Designing a minibinder against human C11orf68

The target is the human UPF0696 protein C11orf68.

Target sequence: EDGFTAEHLAAEAMAADMDPWLVFDARTTPATELDAWLAKYPPSQVTRYGDPGSPNSEPVGWIAVYGQGYSPNSGDVQGLQAAWEALQTSGRPITPGTLRQLAITHHVLSGKWLMHLAPGFKLDHAWAGIARAVVEGQLQVAKVSPRAKEGGRQVICVYTDDFTDRLGVLEADSAIRAAGIKCLLTYKPDVYTYLGIYRANRWHLCPTLYESRFQLGGSARGSRVLDRANNVELT

The binder is a 92-residue minibinder with this starting sequence: SVTIRVEVRRGDRTYRFLFTVDSPEELRRVIKRILKFLRRLGVDEVTVEVEADSPEEAREIAEILRELFKELGFKDVTIRVEGDKVEVTGTL

The site on the target has three parts: a largely helical stretch from G3 to D19, a helical face bearing Q81, W84, E85 and Q88, and a segment from T193 to W203 that passes from helix into loop. All structures here are models, and the effects on binding are estimates that no experiment has tested. Each mutant is made from, and compared with, the best design so far, called the reference.

1. The T20V, V30F mutant brings no predicted gain or loss. Binder position 20 lies in strand 2 and position 30 in helix 1. Both become more hydrophobic, but neither the starting design nor the mutant can be placed reliably on the target. The starting design remains the reference.

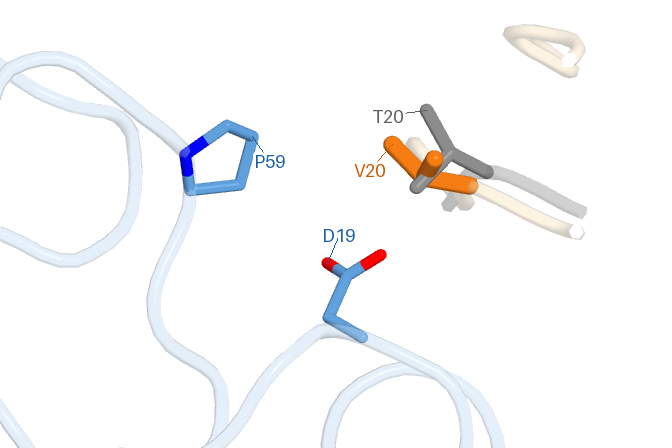
T20V is shown with target D19 and P59, the old binder overlaid on the new, with the old side chain gray, the new one orange and target residues blue. Each close-up shows one of several predicted models, with close polar atoms joined by dashes; the discussion ignores those that don't recur across predictions.

2. Judged against the reference, the L18Y mutant's modeled hold on the target is neither firmer nor looser. Tyrosine adds a ring and a hydroxyl to strand 2, yet the binding mode stays undefined. The substitution is not kept.

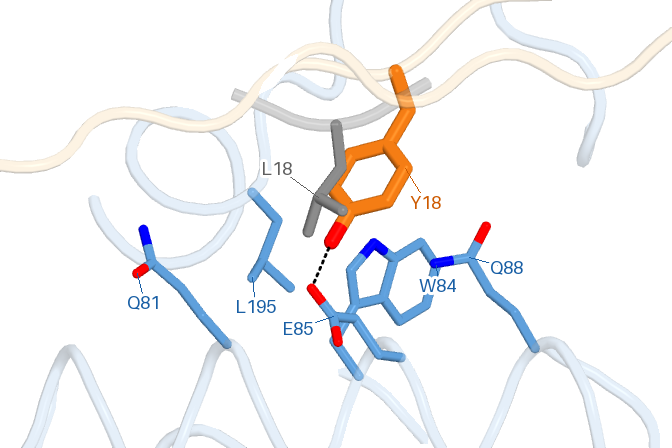
L18Y is shown with target Q81, W84, E85, Q88 and L195.

3. For the binder carrying F19K, predicted association is on par with the reference, and just as poor. Exchanging an aromatic side chain on strand 2 for a charged one yields no dependable complex to interpret, and F19 stays.

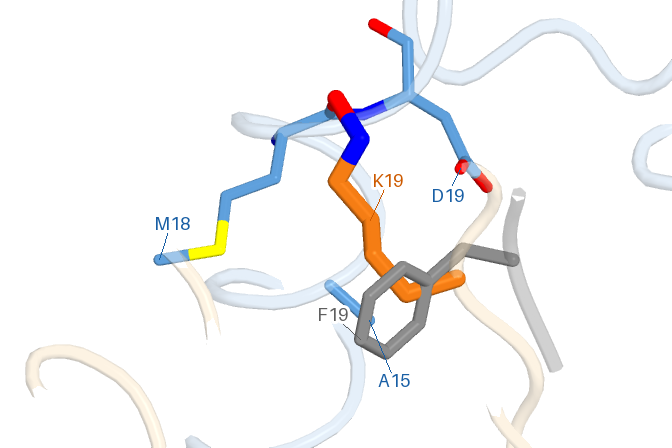
F19K is shown with target A15, M18 and D19, the old binder overlaid on the new.

4. Carrying V30F and F37W, the binder is improved in predicted binding. It now adopts a defined position, with helix 1 against the target's first helix: F30 rests on target E7, and W37 covers target A11, E12 and A15. Small alanines leave room on a helix surface that a broad indole can plausibly fill. V30F gave no benefit alongside T20V, but neither substitution is tested alone, so the credit belongs to the pair. Both enter the reference.

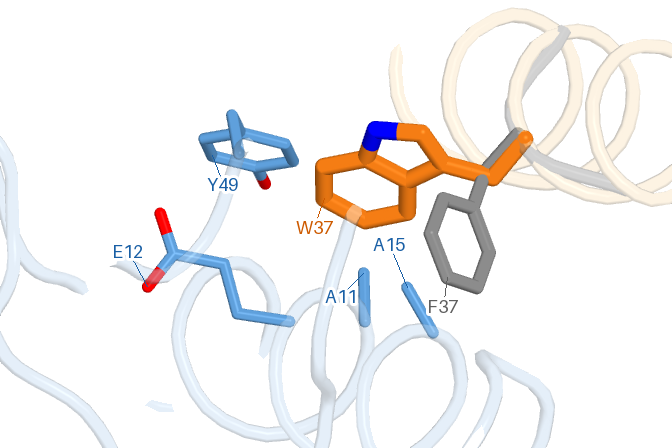
F37W is shown with target A11, E12, A15 and Y49, the old binder overlaid on the new.

5. The T20V, D22E, K32E mutant is predicted to bind worse and is dropped. In the reference, T20 grazes target G196 and Y198, while D22 in a loop and K32 in helix 1 make no lasting contact. The mutant loses its defined placement, a result these sparse contacts do not explain.

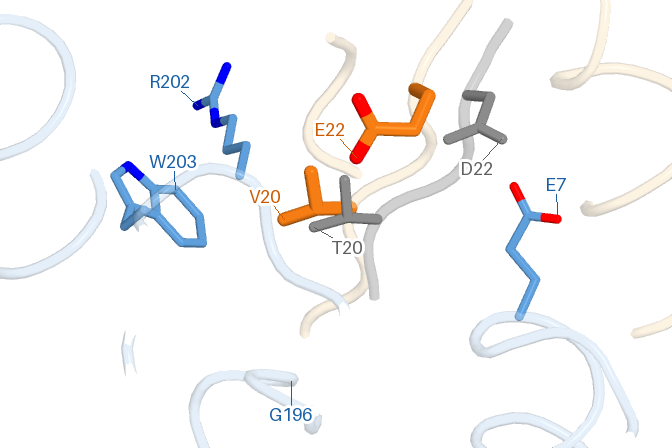
T20V and D22E are shown with target E7, G196, R202 and W203.

6. Against the reference, the I34Y mutant's computed hold is looser. I34, in helix 1, sits against target A11 and M14, and with tyrosine there the model no longer settles on a complex. This nonpolar spot probably cannot accommodate a longer side chain with a polar tip. I34 is retained.

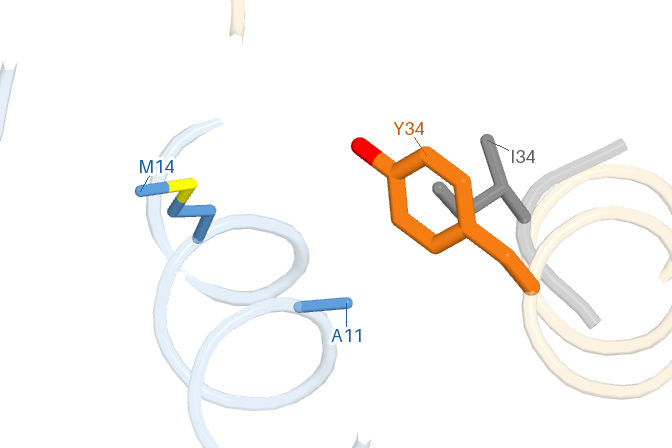
I34Y is shown with target A11 and M14.

7. For the binder carrying E26R and R33L, predicted association is strongly favored over the reference. Both positions are in helix 1. E26 holds a negative charge near target E7, whereas R26 forms a salt bridge with it and leans on target F4. L33 gives up arginine's hydrogen bond to target H8 but keeps the packing against H8 and A11. Elsewhere, binder T20 gains hydrogen bonds to target G196 and Y198, and the backbone of binder D22 gains one to E7, although some packing on target M18 is lost. Turning repulsion into attraction is a likely contributor, but the two effects are not separated. Both substitutions are carried forward.

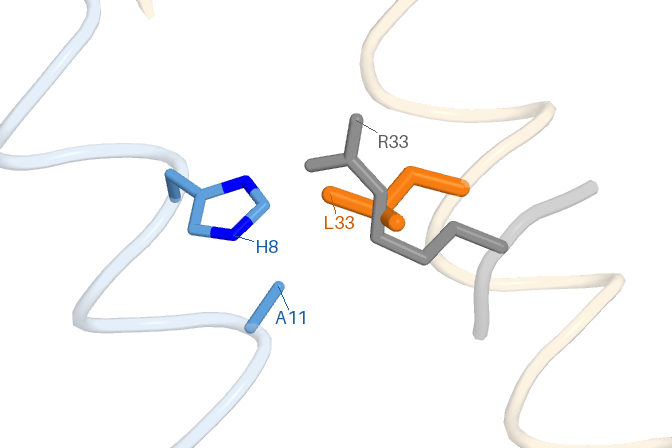
R33L is shown with target H8 and A11.

8. Carrying L18Y and R26E, the binder is severely impaired in predicted binding. Y18 preserves leucine's contacts with target Q81 and L195 and adds a hydrogen bond to target E85. Position 26, however, trades its salt bridge for a like charge beside target E7, and binder T20 loses its hydrogen bond to target G196. The restored repulsion may outweigh anything tyrosine offers. The reference stands.

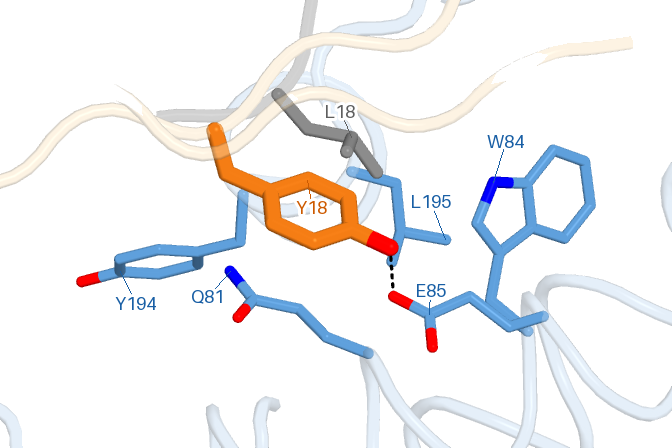
L18Y is shown with target Q81, W84, E85, Y194 and L195.

9. The R10K, L18Y, F19W mutant is expected to bind better and becomes the reference. Y18 extends leucine's packing on target Q81 and L195 to W84 and E85, and hydrogen bonds to E85. W19 lies on target M14, where phenylalanine reaches both A10 and M14. In strand 1, K10 only brushes target M18, losing arginine's hydrogen bond to its backbone. Tyrosine seems well suited to its partly polar patch, though its contribution is not isolated. Its presence here also points to R26E as the likelier liability in mutant 8.

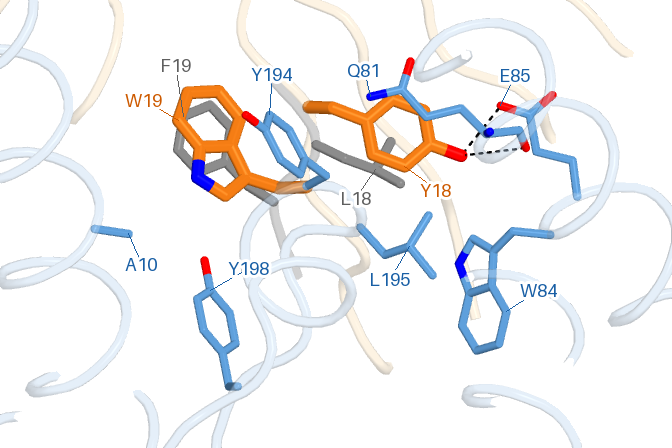
L18Y and F19W are shown with target A10, Q81, W84, E85, Y194, L195 and Y198.

10. Judged against the reference, the D22E mutant's modeled hold is about the same. Either loop residue contacts target R202 and hydrogen bonds to its backbone, and glutamate's extra reach to target N201 brings no clear benefit. This tolerance hints that T20V or K32E harmed mutant 5, although the background differs. D22 stays.

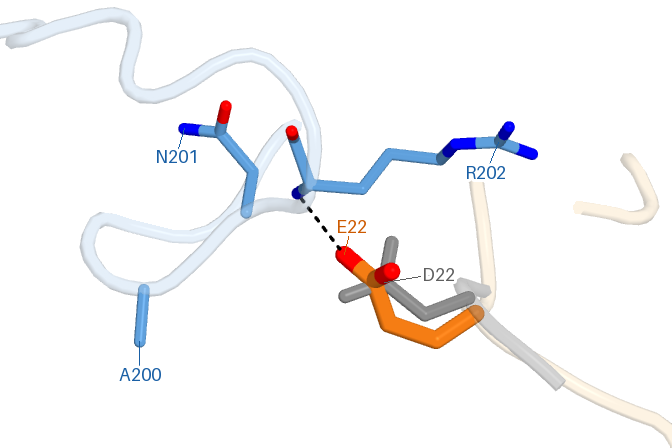
D22E is shown with target A200, N201 and R202.

11. For the binder carrying V8I, computed association is disfavored relative to the reference. Both side chains reach target M18 from strand 1, so the local contact does not explain the loss. Farther away, binder T20 loses its packing on target W84 and its backbone hydrogen bond with target G196. The added methyl group may shift how the sheet sits on the target. V8 is kept.

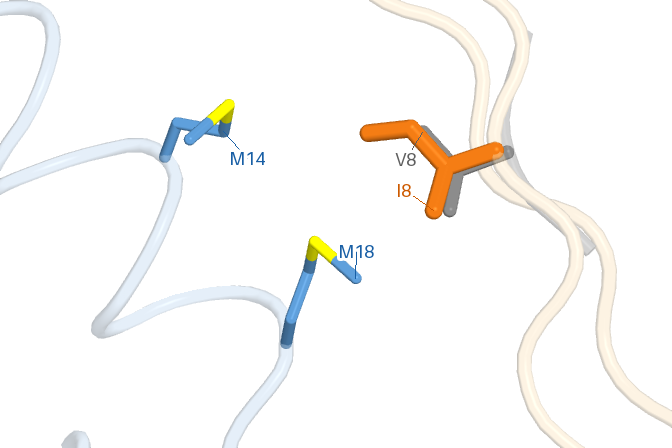
V8I is shown with target M14 and M18.

12. Carrying T3Y and F17Y, the binder is greatly impaired in predicted binding. In strand 1, T3 rests on target E85, whereas Y3 contacts target W203 and hydrogen bonds to W84 and the L195 backbone. In strand 2, Y17 keeps phenylalanine's packing on target M14 and M18 and adds a hydrogen bond to target D17. Meanwhile, binder S1 loses target Q88 and W203, and binder Y18 loses W84. The new hydrogen bonds apparently come at the expense of the existing fit. Neither substitution is kept.

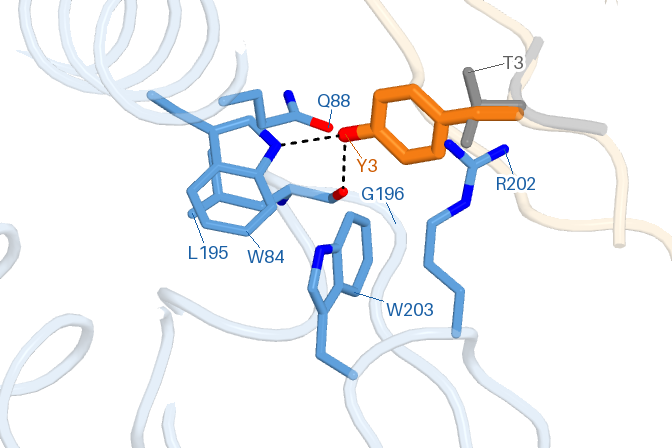
T3Y is shown with target W84, Q88, L195, G196, R202 and W203, the old binder overlaid on the new.

13. The Y15W, S23D mutant is predicted to bind slightly better and becomes the reference. Position 15, in strand 2, meets target M18 before and after, and loop position 23 has no persistent target contact in either form. The larger ring might cover the methionine more fully, but the contacts do not identify the source of this small gain.

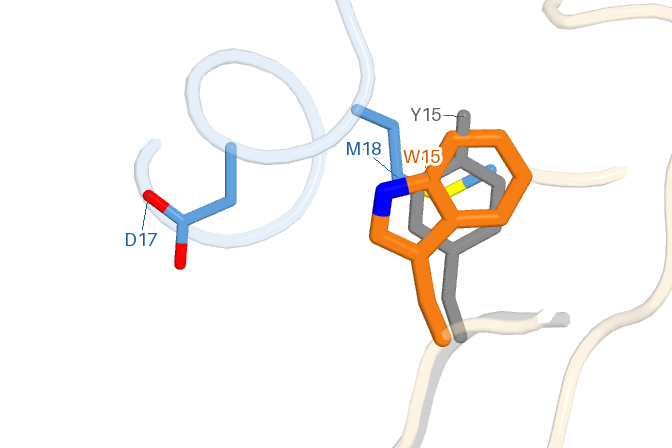
Y15W is shown with target D17 and M18.

14. Against the reference, the T3K, F30H, E51I mutant's modeled hold is far looser. In the reference, T3 touches target E85, and E51 in strand 3 places a like charge near it, so adding lysine and removing glutamate look electrostatically reasonable. Histidine, however, is smaller and more polar than F30, which lies on target E7 and A10. Lost packing there is one possible cause, but the mutant has no trustworthy placement and any of the three could be responsible. All are discarded.

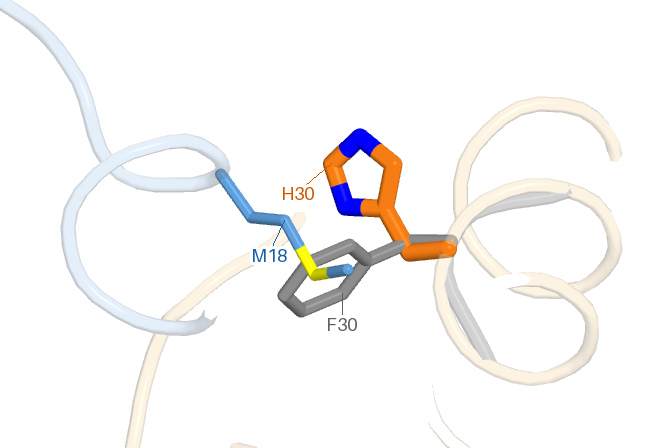
F30H is shown with target M18, the old binder overlaid on the new.

The best design is mutant 13, which carries R10K, Y15W, L18Y, F19W, S23D, E26R, V30F, R33L and F37W. It is predicted to bind far better than the starting design, through a confidently modeled interface.

Final sequence: SVTIRVEVRKGDRTWRFYWTVDDPERLRRFIKLILKWLRRLGVDEVTVEVEADSPEEAREIAEILRELFKELGFKDVTIRVEGDKVEVTGTL

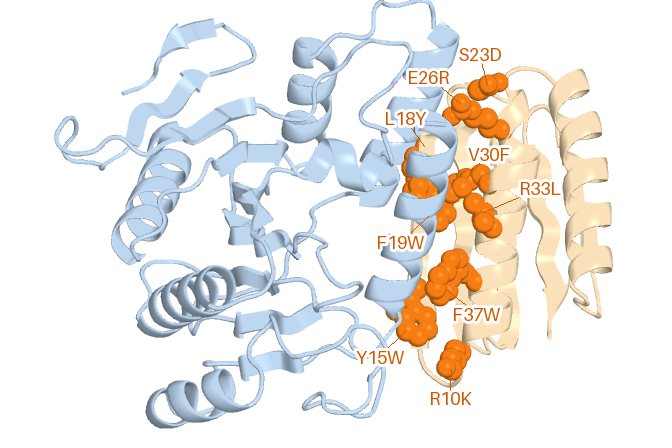
The final complex is shown with the target pale blue, the binder pale orange and side chains that differ from the start as orange spheres.

Along the target's first helix, the predictions favor a hydrophobic binder face with a positive charge at one end. Binder R26 pairs with target E7, while aromatic F30 and W37 and aliphatic L33, I34, L38 and L41 cover the helix from E7 to M18. From the sheet, binder V8, W15, F17 and W19 gather around target M14 and M18.

Across the rest of the site, the predictions favor side chains that combine packing with hydrogen bonding. Binder Y18 lies on target Q81, W84 and L195 and bonds to E85, which also forms a salt bridge with binder R5. Binder T20 bonds to target W84 and the backbone of L195 and G196, binder S1 bonds to target Q88, and either aspartate or glutamate at binder position 22 suits target R202.

The models disfavor tyrosine at binder position 34 and even the modest enlargement of V8 to isoleucine. On the less direct evidence of combined substitutions, they also argue against a negative charge at position 26, a large side chain at position 3 and a polar ring at position 30.